The target is the phosphatidylethanolamine-binding protein of Pectinophora gossypiella.

Target sequence: MCLLVIYGEDSEVELGNSFEITDTLSPPKVTWDGDEDSLYTLIMTGPDVPFPQQPRPSQILHWLIGNIEGNDLDSGDVIAPYLQPLPPPTSDPLRYTLLVYKQNDVENFTELSTLKRKGFKIADFAEKHNLDGPVFGNFFLASTVKAIF

Starting minibinder sequence: QEEEEEEEEFVKIKKKIVKIIKNNAKPLVKILAGEDDDDPDELYELLKELAKTNDFKEFKELFKKISEIYKKLYKKLAQ

Predicted complex (target, then binder):
Amino acid sequence: MCLLVIYGEDSEVELGNSFEITDTLSPPKVTWDGDEDSLYTLIMTGPDVPFPQQPRPSQILHWLIGNIEGNDLDSGDVIAPYLQPLPPPTSDPLRYTLLVYKQNDVENFTELSTLKRKGFKIADFAEKHNLDGPVFGNFFLASTVKAIF
Amino acid sequence: QEEEEEEEEFVKIKKKIVKIIKNNAKPLVKILAGEDDDDPDELYELLKELAKTNDFKEFKELFKKISEIYKKLYKKLAQ
């Protein structure tokens, strides 16, 4: 159940391949084999905050689009605009996940205007909004300066 | 000729690093908005010095300081 995720013209995300953050400054094209009669929620997170070796890493919310019709990303409501990966300059590559959930009904996301990106809890969010899944997913690794030192 | 290639490579890497860190610092600071923190001002001043330096030893020292400040800010995302 992989999302098709393409940065730029041809840079495809393939379950943990590596990107330089300069290739991830703008949102990728995202598509999936969606049911045209269904609504979906796309969530991008960095789940390893501050680093994956922490006992209980926090998540940062990078992108949130709800009420997506089928696989037409432009049909959805942007709740959190795309935020590029922000890995520290000297860290190992950090992973970034894109997950698509299936909605059970149209959701009112307007009360999320106070939504904070840090400390995001994707499982709590999915439960609160009755999201099924994730039904599609992908991830990549991003680093700022992996080849300089 | 070999020295010219190394200097050109250094300048190219320096410009790339400065641009990357500056571009990342703005949204990181914005996410942390509302926290009383002087580290962002120091970060921006060190980035200016990083852009100016032509000494690789000075570059590495500045980059190390910048990296530690950024990491400190980044850890606040988990708080």

All structures and binding effects here come from computation, not from measurement.

## Positions 27 and 74

Does changing the binder's P to L at position 27 and Y to L at position 74 undermine what the starting design does well?

Result: Yes, predicted binding is far weaker. Originally, P27 in helix 1 rests on the target's L83 and L86, and Y74 in helix 3 lies against its P50, P88 and L94. The variant cannot be placed reliably on the target, so its contacts offer no explanation. Aromatic rings stack well on prolines, and losing one may be costly.

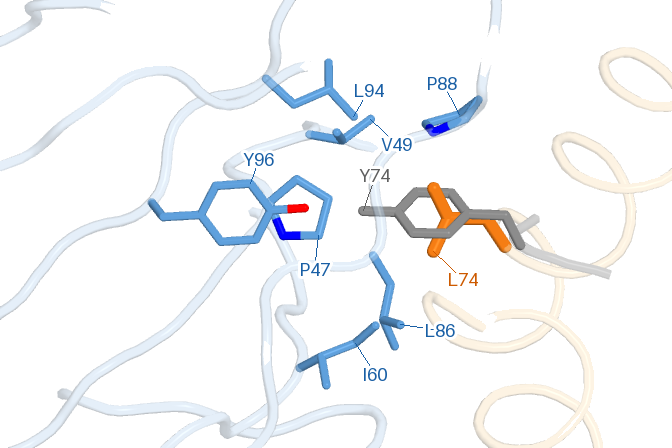
Y to L at position 74 near target P88 and L94, with the old side chain gray, the new one orange and target residues blue. Here and below, any dashes link polar atoms that lie close in one sampled model; the text follows the consensus of the predictions, so the two can differ.

## Positions 27 and 64

Would a variant with P to L at position 27 and K to F at position 64 be preferred over the starting design?

Result: Yes, it is predicted to bind better, and both changes are carried forward. L27 keeps the target's L83 and L86 and adds Q84. Where K64 had no lasting contact, F64 meets the target's T90 and F149, plausibly burying more nonpolar surface. The binder's S67 also gains hydrogen bonds to T90. Since leucine at 27 is acceptable here, suspicion for the previous loss falls on position 74.

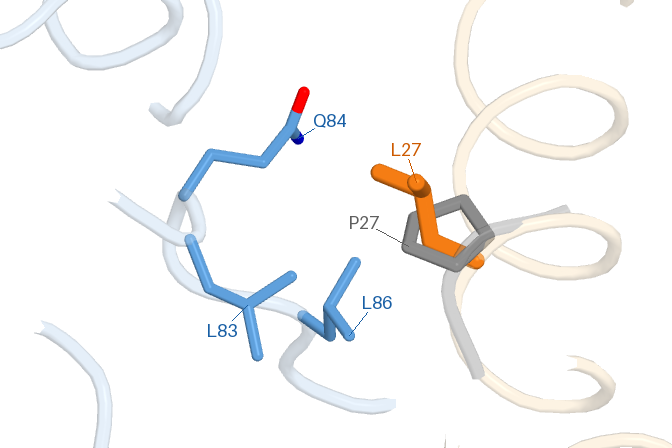
P to L at position 27, beside target L83, Q84 and L86.

## Positions 35 and 75

With E to M at position 35 and K to T at position 75, does the binder still hold onto the target as well as before?

Result: Yes, about as well in the prediction, and neither change is kept. In a binder loop, E35's salt bridge to the target's K118 gives way to simple packing by methionine. The shorter T75 retains the target's P50 but loses F51. Neither lost contact seems essential, unless the changes offset each other.

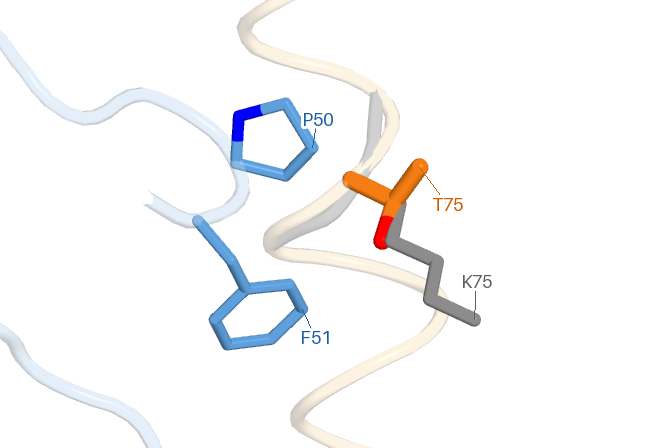
K to T at position 75, beside target P50 and F51.

## Positions 32 and 77

If we swap in L to N at position 32 and L to Y at position 77, does the binder hold on any differently?

Result: Yes, its predicted hold is far weaker. N32 gains a hydrogen bond to the target's K118, which L32 only grazed. But L77 sat against the target's V49 and I60, whereas Y77 merely brushes I60, K118 and G119. The ring may be too bulky here, though removing leucine from helix 1 could also hurt.

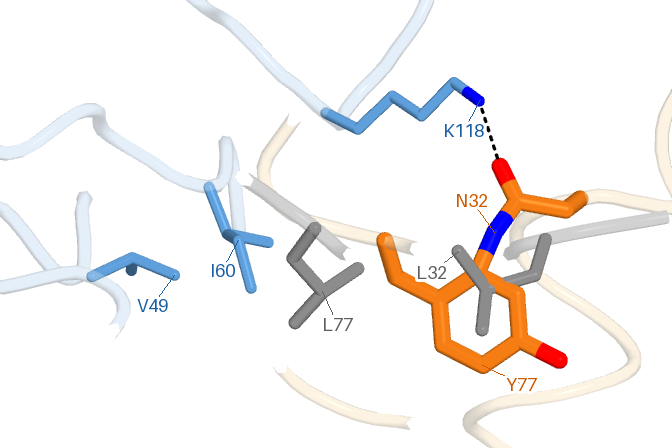
L to Y at position 77 and L to N at position 32, near target V49, I60 and K118.

## Positions 60 and 71

Do K to I at position 60 and K to Y at position 71 undermine the best design so far?

Result: Yes, predicted binding is weaker. I60 meets the target's F149, as lysine did. Y71 keeps the target's P88 and adds F51, but gives up lysine's hydrogen bond to T90. The binder's S67 loses its bonds to T90 too. Those also vanished harmlessly in the variant at 35 and 75, so they are an incomplete explanation.

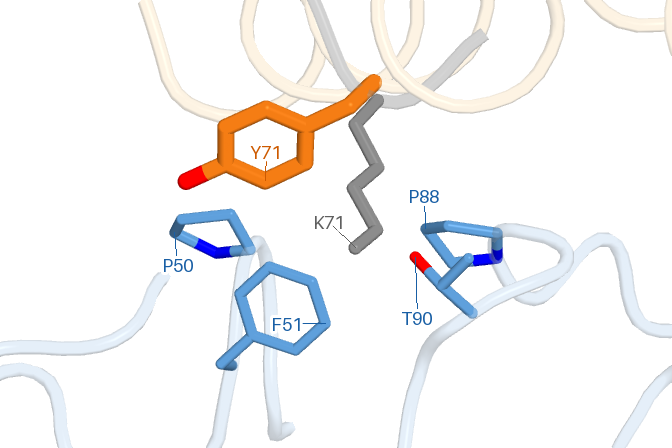
K to Y at position 71, near target F51, P88 and T90.

## Positions 24 and 63

Would a variant with N to Q at position 24 and F to V at position 63 be preferred for engaging the target?

Result: Yes, it is expected to bind better, and both changes are kept. N24 hydrogen-bonded to the target's Q84. Q24 still lies against L86, but its longer side chain bonds instead to T144 and the backbone of P87. Meanwhile, V63 only skims the target's T90, where F63 covered P89, T90 and F149. The new bonds may outweigh that loss, or the smaller residue may let the helices settle better.

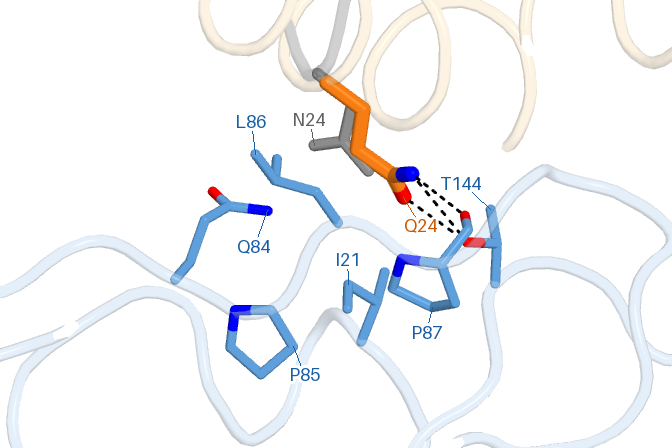
N to Q at position 24, among target Q84, L86, P87 and T144.

## Positions 64 and 77

With F to H at position 64 and L to R at position 77, does the binder hold on as well as before?

Result: No, it is predicted to hold on far less well. The more polar H64 hardly reaches the target's T90, which F64 rested against. R77 keeps leucine's target partners, I60 and K118, and adds Q59, but puts a positive charge beside a lysine. The binder's Y70 also loses its hydrogen bond to the target's L86 backbone. Either change could be responsible.

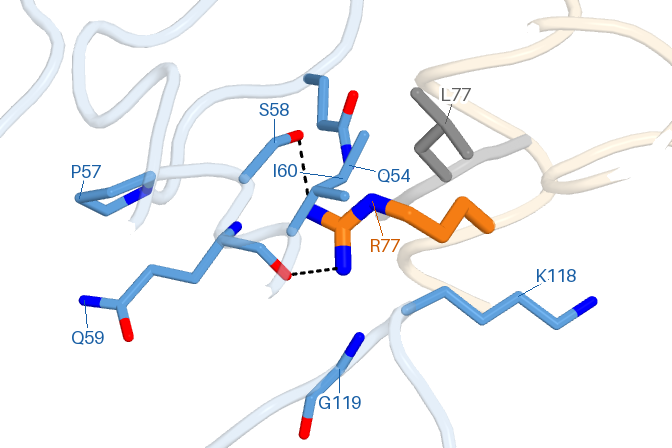
L to R at position 77, near target Q59, I60 and K118.

## Positions 20 and 70

If we swap in I to V at position 20 and Y to H at position 70, does the binder's grip change?

Result: Yes, the modelled grip is much weaker. V20 keeps the target's I21 but loses T22. H70 preserves tyrosine's hydrogen bond to the target's L86 backbone and its contact with P88 and P89, yet no longer packs against L86. Both side chains shrink, suggesting that a preserved hydrogen bond cannot make up for lost nonpolar coverage.

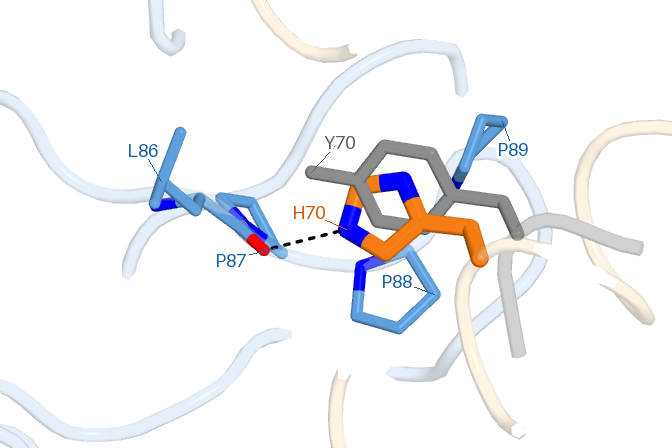
Y to H at position 70, along target L86, P87, P88 and P89.

## Positions 31 and 75

Do I to V at position 31 and K to Q at position 75 undermine the best design so far?

Result: Yes, predicted binding falls steeply. I31 sat against the target's L83, while V31 only grazes L83 and R117. Q75 leaves the target's P50 and just brushes F51. The binder's Y74 and A78 also lose the target's L94 and V49, respectively. The earlier, tolerated threonine at 75 kept P50, so that contact may matter, as may isoleucine's reach at 31.

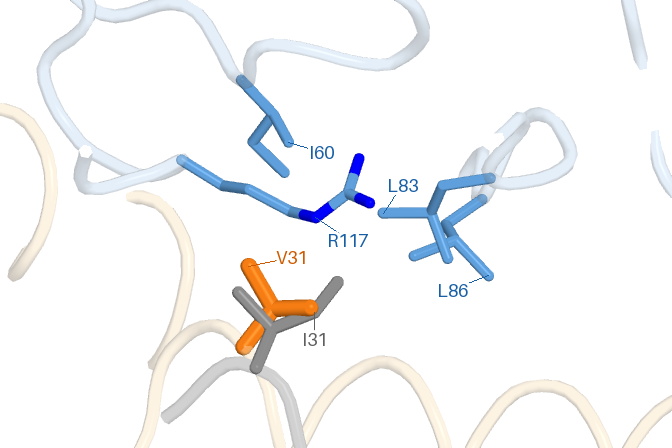
I to V at position 31, near target L83 and R117.

## Positions 27 and 78

Would a variant with L to P at position 27 and A to V at position 78 be preferred?

Result: No, the best design so far is predicted to bind far better. Restoring proline keeps the target's L83 but gives up Q84 and L86. V78 leaves alanine's place against the target's V49 and P50 for Q59 and I60, with a backbone hydrogen bond to S58. Proline may distort helix 1, and valine may crowd a spot that suits alanine.

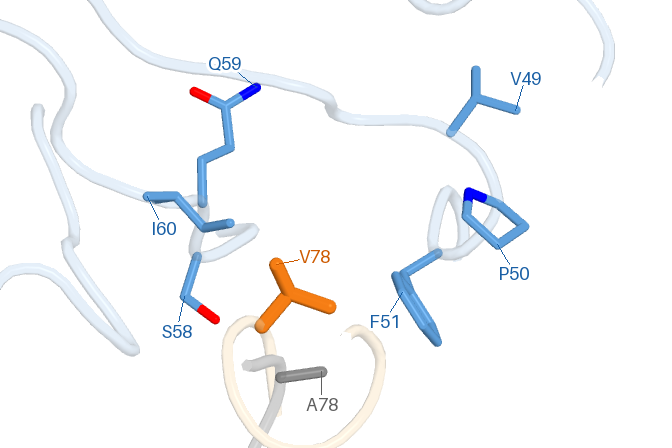
A to V at position 78, near target V49, P50, S58, Q59 and I60.

## Positions 17 and 60

With I to Y at position 17 and K to L at position 60, does the binder still hold on as well?

Result: Yes, predicted binding is about the same, and neither change is adopted. Y17 keeps isoleucine's contact with the target's V145 and adds I148. L60 meets the target's F149, just as lysine's carbon chain did. This patch seems to accept more hydrophobic side chains without rewarding them.

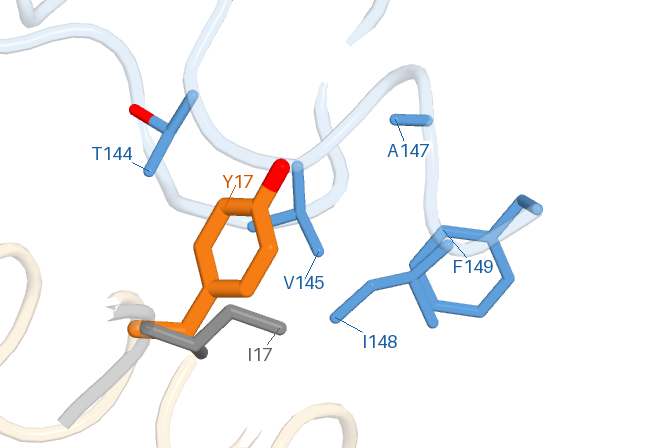
I to Y at position 17, near target V145 and I148.

## Positions 16 and 60

If we swap in K to S at position 16 and K to V at position 60, does the binder hold on differently?

Result: Yes, its computed hold weakens. K16 lightly touched the target's E20 and T22, and S16 has no lasting contact, perhaps forfeiting a charge attraction to E20. V60 still meets the target's F149. Valine and isoleucine at 60 both appear in weaker variants, unlike leucine, so branching next to the backbone may suit this helix poorly.

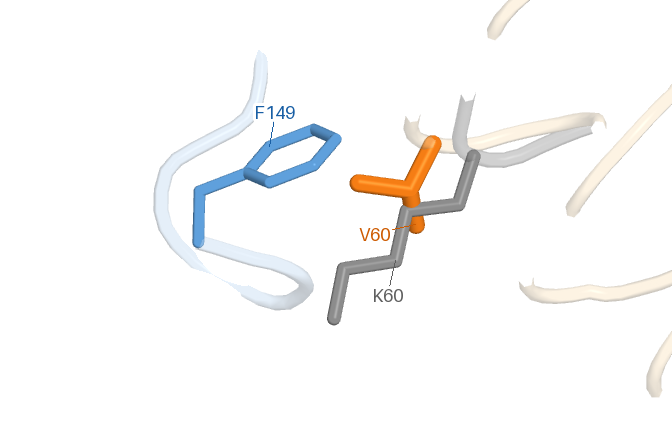
K to V at position 60, beside target F149.

## Positions 20 and 77

Do I to L at position 20 and L to I at position 77 undermine the best design so far?

Result: Yes, the predicted loss is large. L20 keeps the target's I21 and T22, while I77 keeps its I60 and K118 and adds V49, so the local contacts explain little. Elsewhere, the binder's Y70 loses both packing and hydrogen bonding with the target's L86, and S67 leaves P89. Side-chain shape may determine how the helices seat.

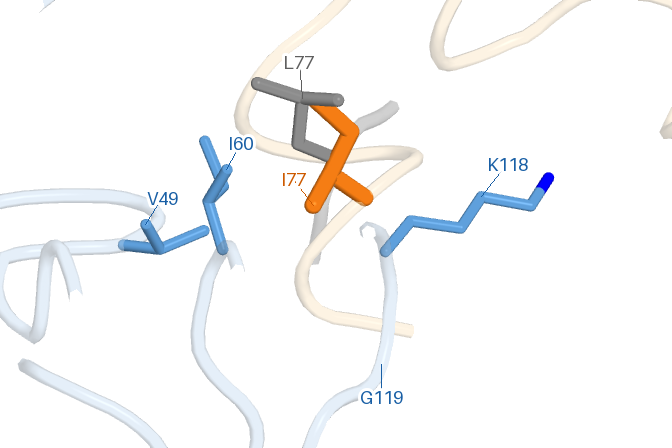
L to I at position 77, near target V49, I60 and K118.

## Positions 23 and 71

Would a variant with N to R at position 23 and K to E at position 71 be preferred?

Result: Yes, it is predicted to bind better, and both changes are carried forward. R23 retains asparagine's hydrogen bond to the target's Q84, and its long chain also lies against L25 and Q84. E71 keeps the target's P88 and adds F51. Tyrosine at 71 touched the same residues in a weaker variant, so reaching F51 alone is unlikely to explain the gain.

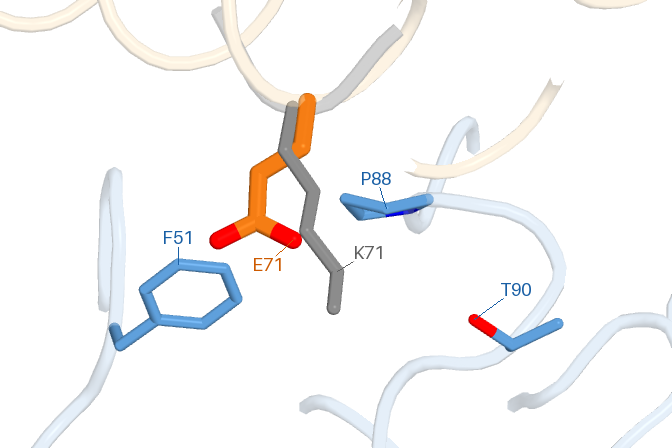
K to E at position 71, near target F51, P88 and T90.

## Positions 67 and 74

With S to N at position 67 and Y to M at position 74, does the binder hold on as well as before?

Result: No, its predicted hold is far weaker. N67 reproduces serine's contacts with the target's P89 and T90, hydrogen bonds included. M74 keeps the target's P88 and finds V49, but loses P50 and L94. Farther along the helix, the binder's F56 and F59 leave the target's F149. The missing tyrosine ring is the likelier cause.

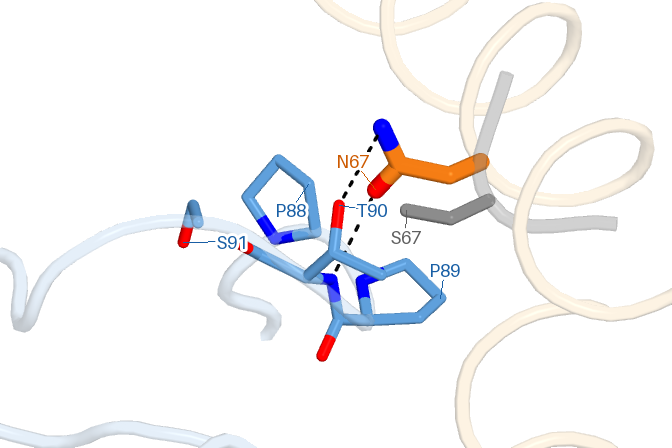
S to N at position 67, beside target P89 and T90.

## Positions 6 and 74

If we swap in E to K at position 6 and Y to M at position 74, does the binder's grip change?

Result: Yes, the predicted grip is much weaker. K6 reaches the target's I148, where E6 had no lasting contact. M74 meets the target's P47, F51 and P88, again losing P50 and L94, and the binder's F56 and F59 again leave F149. This repeat with a different accompanying change suggests that tyrosine helps anchor helix 3.

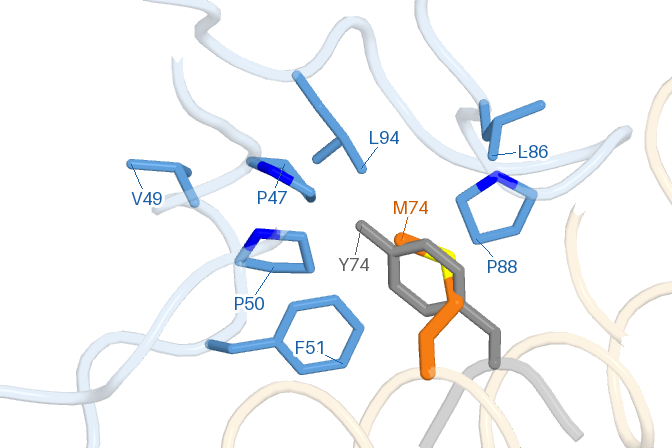
Y to M at position 74, among target P47, P50, F51, P88 and L94.

## What the predictions favor

The best design overall is predicted to bind far better than the start, with a confidently modelled interface. It carries N to R at position 23, N to Q at 24, P to L at 27, F to V at 63, K to F at 64 and K to E at 71.

Final sequence: QEEEEEEEEFVKIKKKIVKIIKRQAKLLVKILAGEDDDDPDELYELLKELAKTNDFKEFKELVFKISEIYEKLYKKLAQ

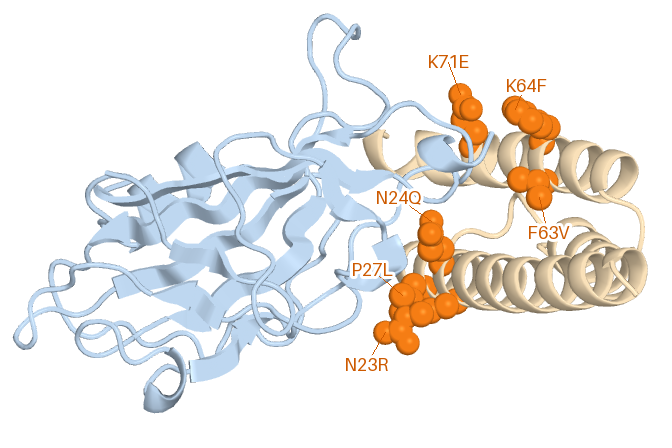
The final complex, with the target pale blue, the binder pale orange and side chains that differ from the start as orange spheres.

The predictions favor a binder whose helices 1 and 3 cover the target's proline-rich loop from L83 to T90. The best-supported need is tyrosine at binder position 74, against the target's P50, P88 and L94. Other preferences are less certain because changes came in pairs.

Around that loop, the favored binder has tyrosine at 70, leucine at 27, isoleucine at 31 and phenylalanine at 64 for packing. Long polar side chains at 23 and 24 hydrogen-bond to the target's Q84, P87 backbone and T144. At the edges, the predictions favor isoleucine at 20 against the target's I21 and T22, leucine at 77 against I60, and a small alanine at 78 against V49 and P50. Binder positions 17 and 35 appear more forgiving.

They disfavor replacing the tyrosine rings, shortening the isoleucines at 20 and 31, and putting tyrosine, arginine or even isoleucine at 77. For this target, a new hydrogen bond or contact seems a poor trade for a nonpolar side chain that already fits closely.